# Designing a minibinder for a Rhodomicrobium response regulator receiver

Target, a response regulator receiver from Rhodomicrobium: MTLDVFSMDYRFGYADRMSSDSEMPLQGAKILVAEDDAILAFDISILLQKAGASILGPAVTLNHTMTIAANTPMSAALLDVSLRGEEVFPAARVLTERGVGVVFYTGYAEVDKLKREWPNAEVLTKPAPPRRLVDAVARAWGESTVV

Starting binder: QALNGLVTIKAKTKKGKKIEIIYFIRVFEDKDGWKAPQMVSNEDPEIAERMRKKAQPFLEKLEKAKSPKEHEKMMKKLPEKILEIAKEVIEELQ

Predicted complex (target, then binder):
Amino acid sequence: MTLDVFSMDYRFGYADRMSSDSEMPLQGAKILVAEDDAILAFDISILLQKAGASILGPAVTLNHTMTIAANTPMSAALLDVSLRGEEVFPAARVLTERGVGVVFYTGYAEVDKLKREWPNAEVLTKPAPPRRLVDAVARAWGESTVV
Amino acid sequence: QALNGLVTIKAKTKKGKKIEIIYFIRVFEDKDGWKAPQMVSNEDPEIAERMRKKAQPFLEKLEKAKSPKEHEKMMKKLPEKILEIAKEVIEELQ
């Protein structure tokens, strides 16, 4: 055996497309999710899909986030500040230069710094209620200026 | 409707190299039937490409599934399939 498996985790989740329009504030949106906790990224993806979104990624590394941010049309982005020890800010800069609305979803008490450096980005602290997460992304999409 | 899968594998080669394989798999129903849009991986790009090629036949079967229940059954087999493919790819690269 050339490979020792220490853990294998698998999850399945169903996103019901039968939600009403009033319960789907992200209908038709393409949302980048960057989160290095794969289980959390999976849960966020299902939550946003239930609100009507298509998910780009989710990306768990800065490199993958950068590739999507540079090359893929999107509506808005939900970004953790730290991705496996690397800060997301290069990707966030690319996105804001493209007019893509950004939400930072972070577990750190960095709100004042983030708001100074990113005055048009919303900042949410983990954990946030699902409705707040969806609403923040919807606001970011509504403020996007894709030019 | 969308069916979502997450497969994570943490492994070590006999030389002690740590491998983490993360696959997010989504299958959508659209006007043309079920789609399996993308697998996402954070491992070495060569590993990712080899795994994607080996997984393609199974992903094509997912696209041909007739119902959400059939898709779910096939997605439940995906972890074992991905593990099998990961072992083959890593063995080829050592």

All structures and mutation effects described here are computed by a model rather than measured.

1. What do Ala11Val and Pro79Lys do to the starting binder, our first baseline? Ala11, in its first strand, touches target Leu3, and Pro79, in its second helix, rests against target Tyr10.

Prediction: The pair is deleterious. Both contacts persist and Lys79 adds target Met8, but binder Asn4 loses hydrogen bonds to target Gly13 and Gln49, and binder Leu6 leaves target Phe42. One or both larger side chains may displace the strand.

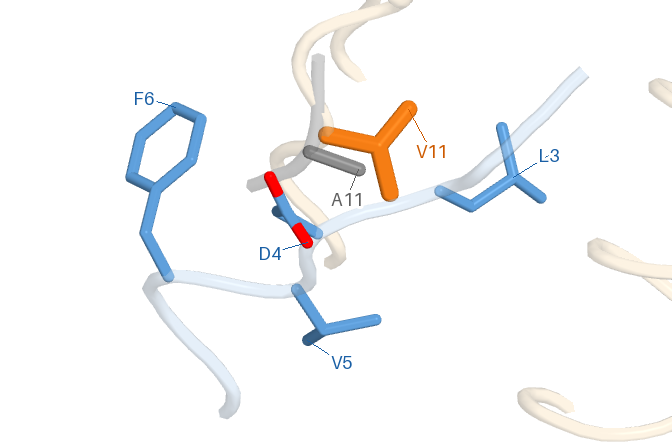
Ala11Val beside target Leu3 and Val5, with the old side chain gray, the new one orange and target residues blue. Each close-up shows one of several predicted models, with close polar atoms joined by dashes; the text follows the consensus of the predictions, so the two can differ.

2. How does the second helix take Lys76Glu and Pro79Gln? Lys76 has no consistent target contact, while Pro79 meets target Tyr10.

Prediction: This design is less likely to bind, and the model cannot place it reliably. Proline's compact ring may suit the target tyrosine better than a flexible polar chain, though the charge reversal could also matter.

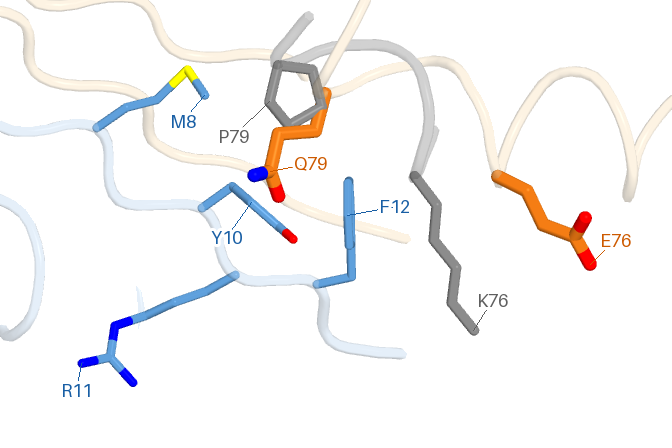
Pro79Gln and Lys76Glu overlaid on the baseline's pose, near target Met8, Tyr10 and Phe12.

3. What follows from Leu6Val and Glu20Arg? First-strand Leu6 pairs its backbone with target Arg11 and nestles among target Arg11, Ala38, Ile39 and Phe42. Second-strand Glu20 forms a salt bridge with target Arg84.

Prediction: The mutations are deleterious. Val6 keeps the backbone bond but loses the packing, Arg20 puts positive charge beside target Arg84, and binder Asn4 loses contacts. These costs apparently outweigh a new salt bridge from binder Arg26 to target Asp43.

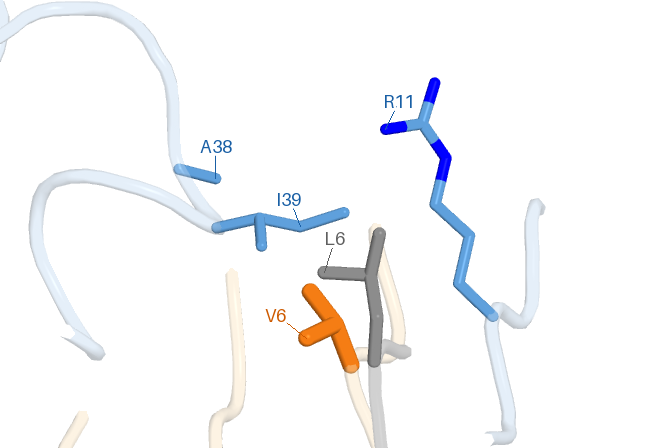
Leu6Val with target Arg11, Ala38 and Ile39.

4. What about Ser41Thr and Lys87Glu? Ser41, in the third strand, has no steady partner, and Lys87, in the second helix, only grazes target Leu3 and Val5.

Prediction: The pair is beneficial and becomes the baseline. Thr41 meets target Val60, plausibly through its added methyl group, and Glu87 settles against target Leu3. Binder Ile19 and Ile90 gain contacts with target Leu3 and Thr2, respectively. Either mutation could be responsible.

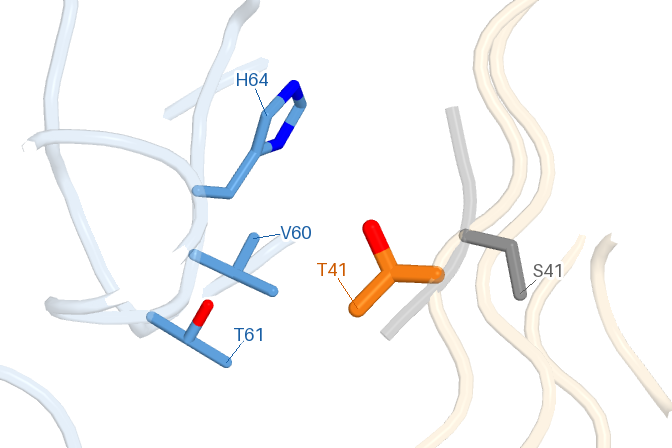
Ser41Thr with target Val60, Thr61 and His64.

5. How do Met39Thr, Pro45Glu and Gln56Lys fare? Third-strand Met39 lies against target Gly57 and His64. The other two sit in the first helix without lasting target contacts.

Prediction: Binding is far more likely, by the model, and all three are carried forward. Thr39 still touches target His64 and hydrogen-bonds to the backbone of target Gly57, as binder Arg26 now does too. A small hydroxyl side chain seems to suit this exposed backbone. Glu45 and Lys56 make no steady contact but might contribute through the binder's fold.

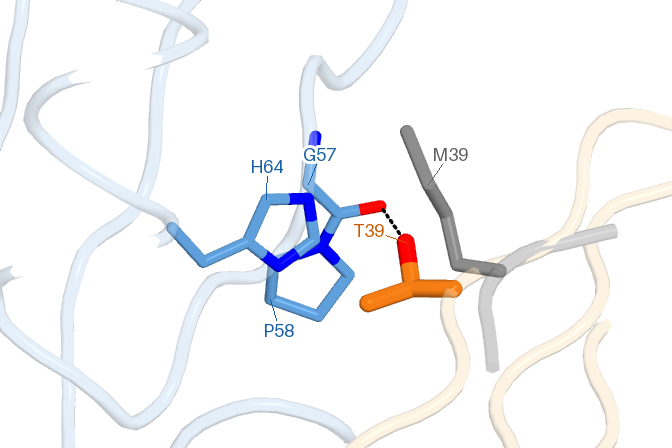
Met39Thr with target Gly57, Pro58 and His64.

6. What happens with Leu3Val and Ile9Leu in the first strand? Binder Leu3 touches target Phe12 and Tyr14, and Ile9 touches target Val5 and Met8.

Prediction: The effect is neutral, so the baseline stays. Both replacements keep the same partners, suggesting that these hydrophobic contacts tolerate modest changes of shape.

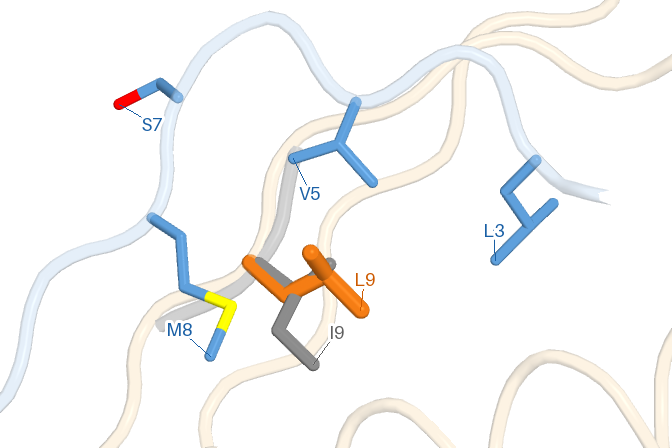
Ile9Leu with target Val5 and Met8.

7. Where do Lys10Leu and Ile22Val lead? First-strand Lys10 makes backbone hydrogen bonds and packing contacts with target Phe6 and Ser7. Second-strand Ile22 covers target Ala38.

Prediction: The design is less likely to bind. Leu10 retains the backbone bonds but stops leaning on target Phe6, and Val22 only skims target Ala38 and Arg84. Lost packing at either site could explain the result.

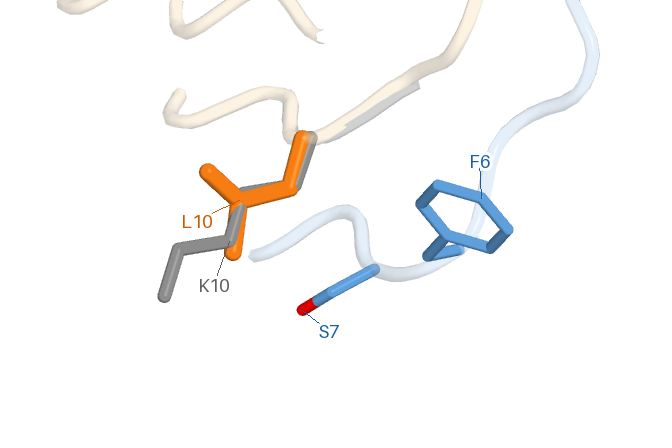
Lys10Leu with target Phe6 and Ser7.

8. What is the effect of Val7Leu, Arg26Asn and Glu87Lys? First-strand Val7 touches target Tyr10, second-strand Arg26 hydrogen-bonds to the backbone of target Ile55 and Gly57, and Glu87 contacts target Leu3.

Prediction: Together they are neutral and are not kept. Leu7 adds target Met8, the shorter Asn26 loses those hydrogen bonds, and Lys87 still meets target Leu3. Gains may offset losses, or these positions may simply be tolerant.

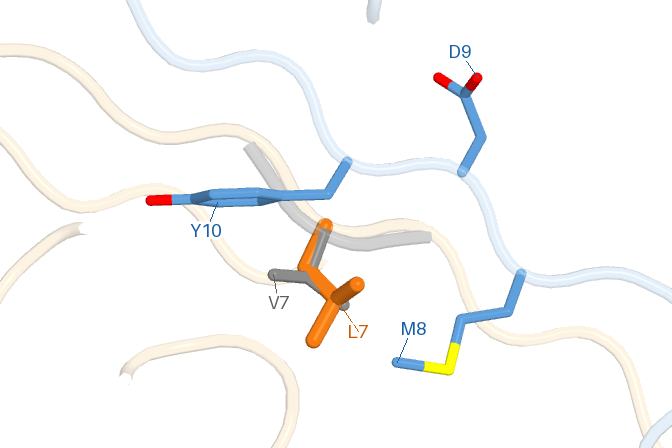
Val7Leu with target Met8, Asp9 and Tyr10.

9. How does the binder respond to Lys10Tyr and Ile25Leu? Lys10 lies along target Phe6 and Ser7, while second-strand Ile25 has no regular target contact.

Prediction: The change is beneficial, giving a new baseline. Binder Tyr10 preserves the backbone bonds and rests on target Phe6, and binder Glu91 gains target Thr2. An aromatic neighbor may suit the phenylalanine, although Leu25, still without a target partner, could help indirectly.

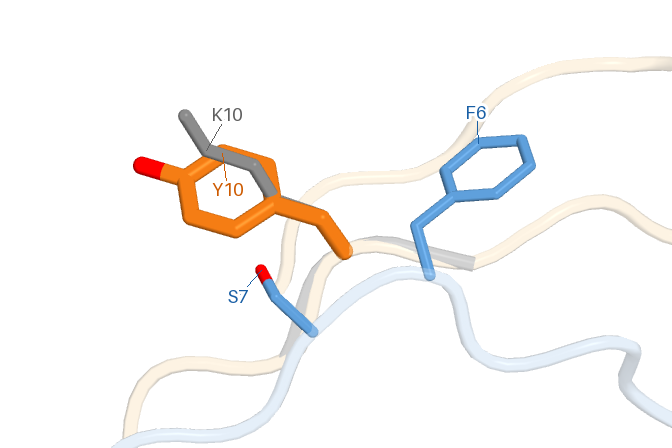
Lys10Tyr with target Phe6 and Ser7.

10. What comes of Ala11Leu and Lys76Asn? Ala11 now sits against target Leu3 and Val5, and Lys76 just brushes target Tyr10.

Prediction: The pair is deleterious. Leu11 keeps target Val5 but loses target Leu3, and Asn76 remains peripheral. Some contacts form elsewhere, but binder Glu91 leaves target Thr2. As in design 1, a larger residue at position 11 may fit poorly beside the target's N-terminal segment.

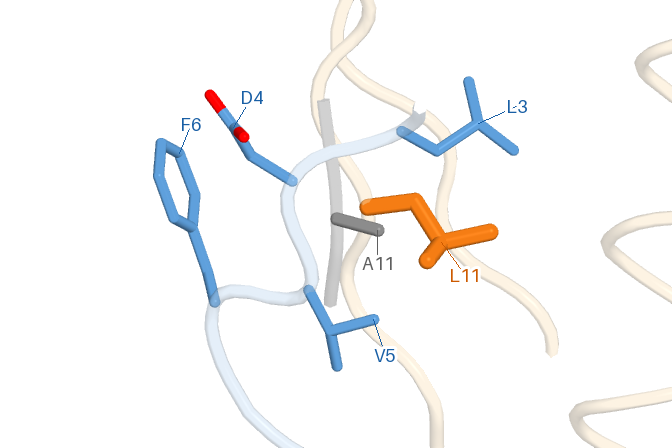
Ala11Leu with target Leu3 and Val5.

11. What do Val7Trp, Ala11Lys and Glu91His bring? Val7 contacts target Tyr10, Ala11 contacts target Leu3 and Val5, and second-helix Glu91 contacts target Thr2.

Prediction: The design is far less likely to bind. The model finds no dependable arrangement, so contacts cannot explain the drop. Tryptophan's bulk and lysine's charge beside hydrophobic residues are plausible causes.

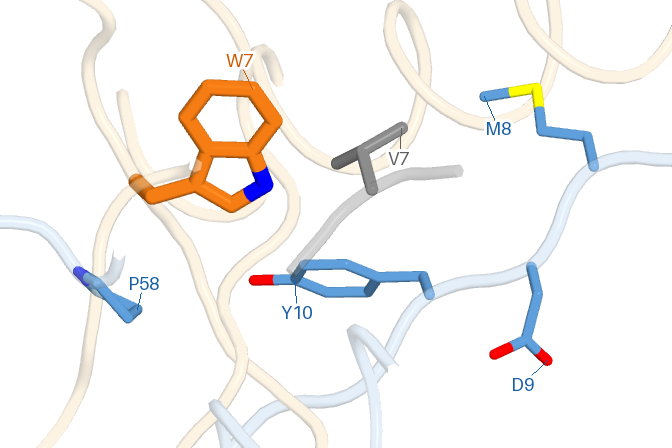
Val7Trp overlaid on the baseline's pose, near target Met8, Tyr10 and Pro58.

12. How do Leu6Asn and Arg26Phe compare with the baseline? Leu6 sits among target Arg11, Ala38, Ile39 and Phe42, and Arg26 bonds to the backbone of target Ile55 and Gly57.

Prediction: They are strongly deleterious. Asn6 keeps its backbone bond but packs only against target Phe42. Phe26 trades the hydrogen bonds for contact with target Ile46 and Lys50. Since design 8 tolerates losing Arg26, the likelier cause is a polar asparagine in a hydrophobic patch.

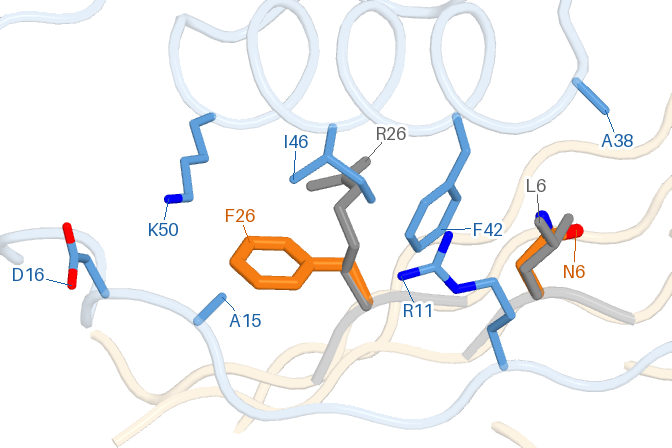
Leu6Asn and Arg26Phe with target Arg11, Ala38, Phe42, Ile46 and Lys50.

13. What about Gln1Met and Gly5Leu? Gln1, in the opening loop, hydrogen-bonds to target Asp16. First-strand Gly5 has only glancing contact with target Tyr10, Arg11 and Phe42.

Prediction: Binding is about as likely as before, and the baseline stands. Met1 rests against target Asp16 without the hydrogen bond. Leu5 gains target Phe12 as binder Leu3 loses it, so contacts seem mostly redistributed.

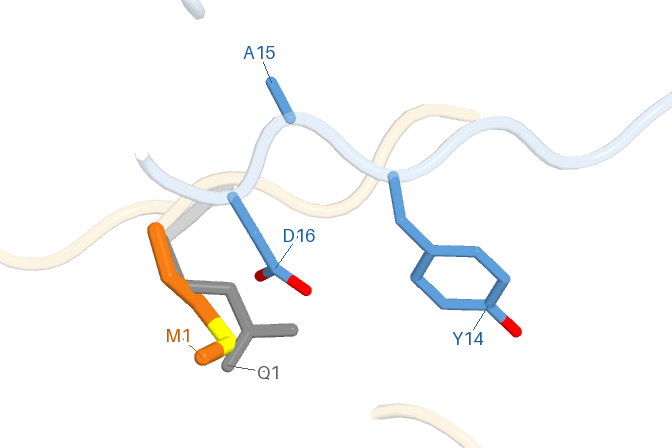
Gln1Met with target Tyr14, Ala15 and Asp16.

14. What results from Thr8Glu, Phe24Thr and Glu87Lys? First-strand Thr8 pairs its backbone with target Asp9. Second-strand Phe24 is surrounded by target Ala38, Ala41, Phe42, Pro58 and Val60, and Glu87 touches target Leu3.

Prediction: The combination is strongly deleterious, leaving no trustworthy model of the complex. Threonine probably cannot fill the ring's hydrophobic pocket, and Glu8 may repel target Asp9. Glu87Lys is less suspect, having appeared in a neutral design.

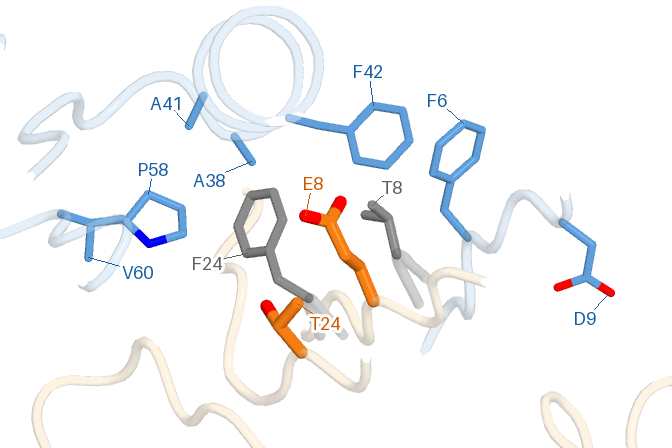
Phe24Thr and Thr8Glu with target Asp9, Ala38, Ala41, Phe42, Pro58 and Val60.

15. How do Ala2Thr, Thr39Ile and Pro79Lys play out? First-strand Ala2 pairs its backbone with target Ala15, Thr39 bonds to target Gly57 and touches target His64, and Pro79 meets target Tyr10.

Prediction: The model finds binding less likely. Thr2 adds target Gln49 and Lys79 adds target Met8. Ile39, lacking a hydroxyl, merely touches target Gly57, and binder Arg26 also loses its bond there. Those lost bonds, or the replaced proline, may account for the decline.

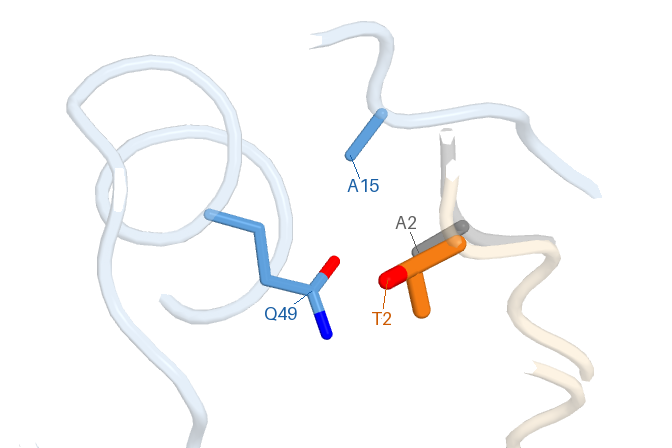
Ala2Thr with target Ala15 and Gln49.

The best binder overall is design 9, predicted to be far more likely to bind than the start, with a confidently modelled interface. It carries Lys10Tyr, Ile25Leu, Met39Thr, Ser41Thr, Pro45Glu, Gln56Lys and Lys87Glu.

Final binder: QALNGLVTIYAKTKKGKKIEIIYFLRVFEDKDGWKAPQTVTNEDEEIAERMRKKAKPFLEKLEKAKSPKEHEKMMKKLPEKILEIAEEVIEELQ

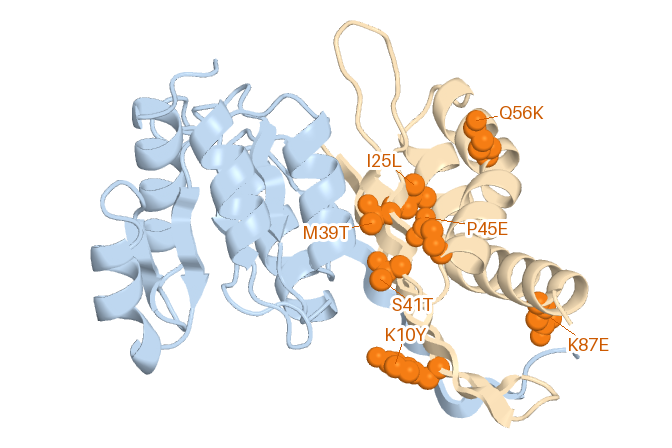
The final complex, with the target pale blue, the binder pale orange and side chains that differ from the start as orange spheres.

The predictions favor a binder whose first strand pairs with the target's backbone from Asp4 to Ala15, while large hydrophobic residues, Leu6 and Phe24, cover the helical patch around target Ala38 and Phe42, flanked by Ile22. Along that strand, they favor aliphatic side chains at positions 3, 7 and 9, tyrosine at 10 and a small alanine at 11.

Elsewhere, they favor an acidic residue at 20 facing target Arg84, threonine at 39 for the backbone of target Gly57, threonine at 41 against target Val60, and proline at 79 against target Tyr10. They disfavor smaller or polar residues at 6 and 24, positive charge at 20, bulk at 11 and long polar chains at 79. Because every design combines mutations, each single-position preference remains an inference.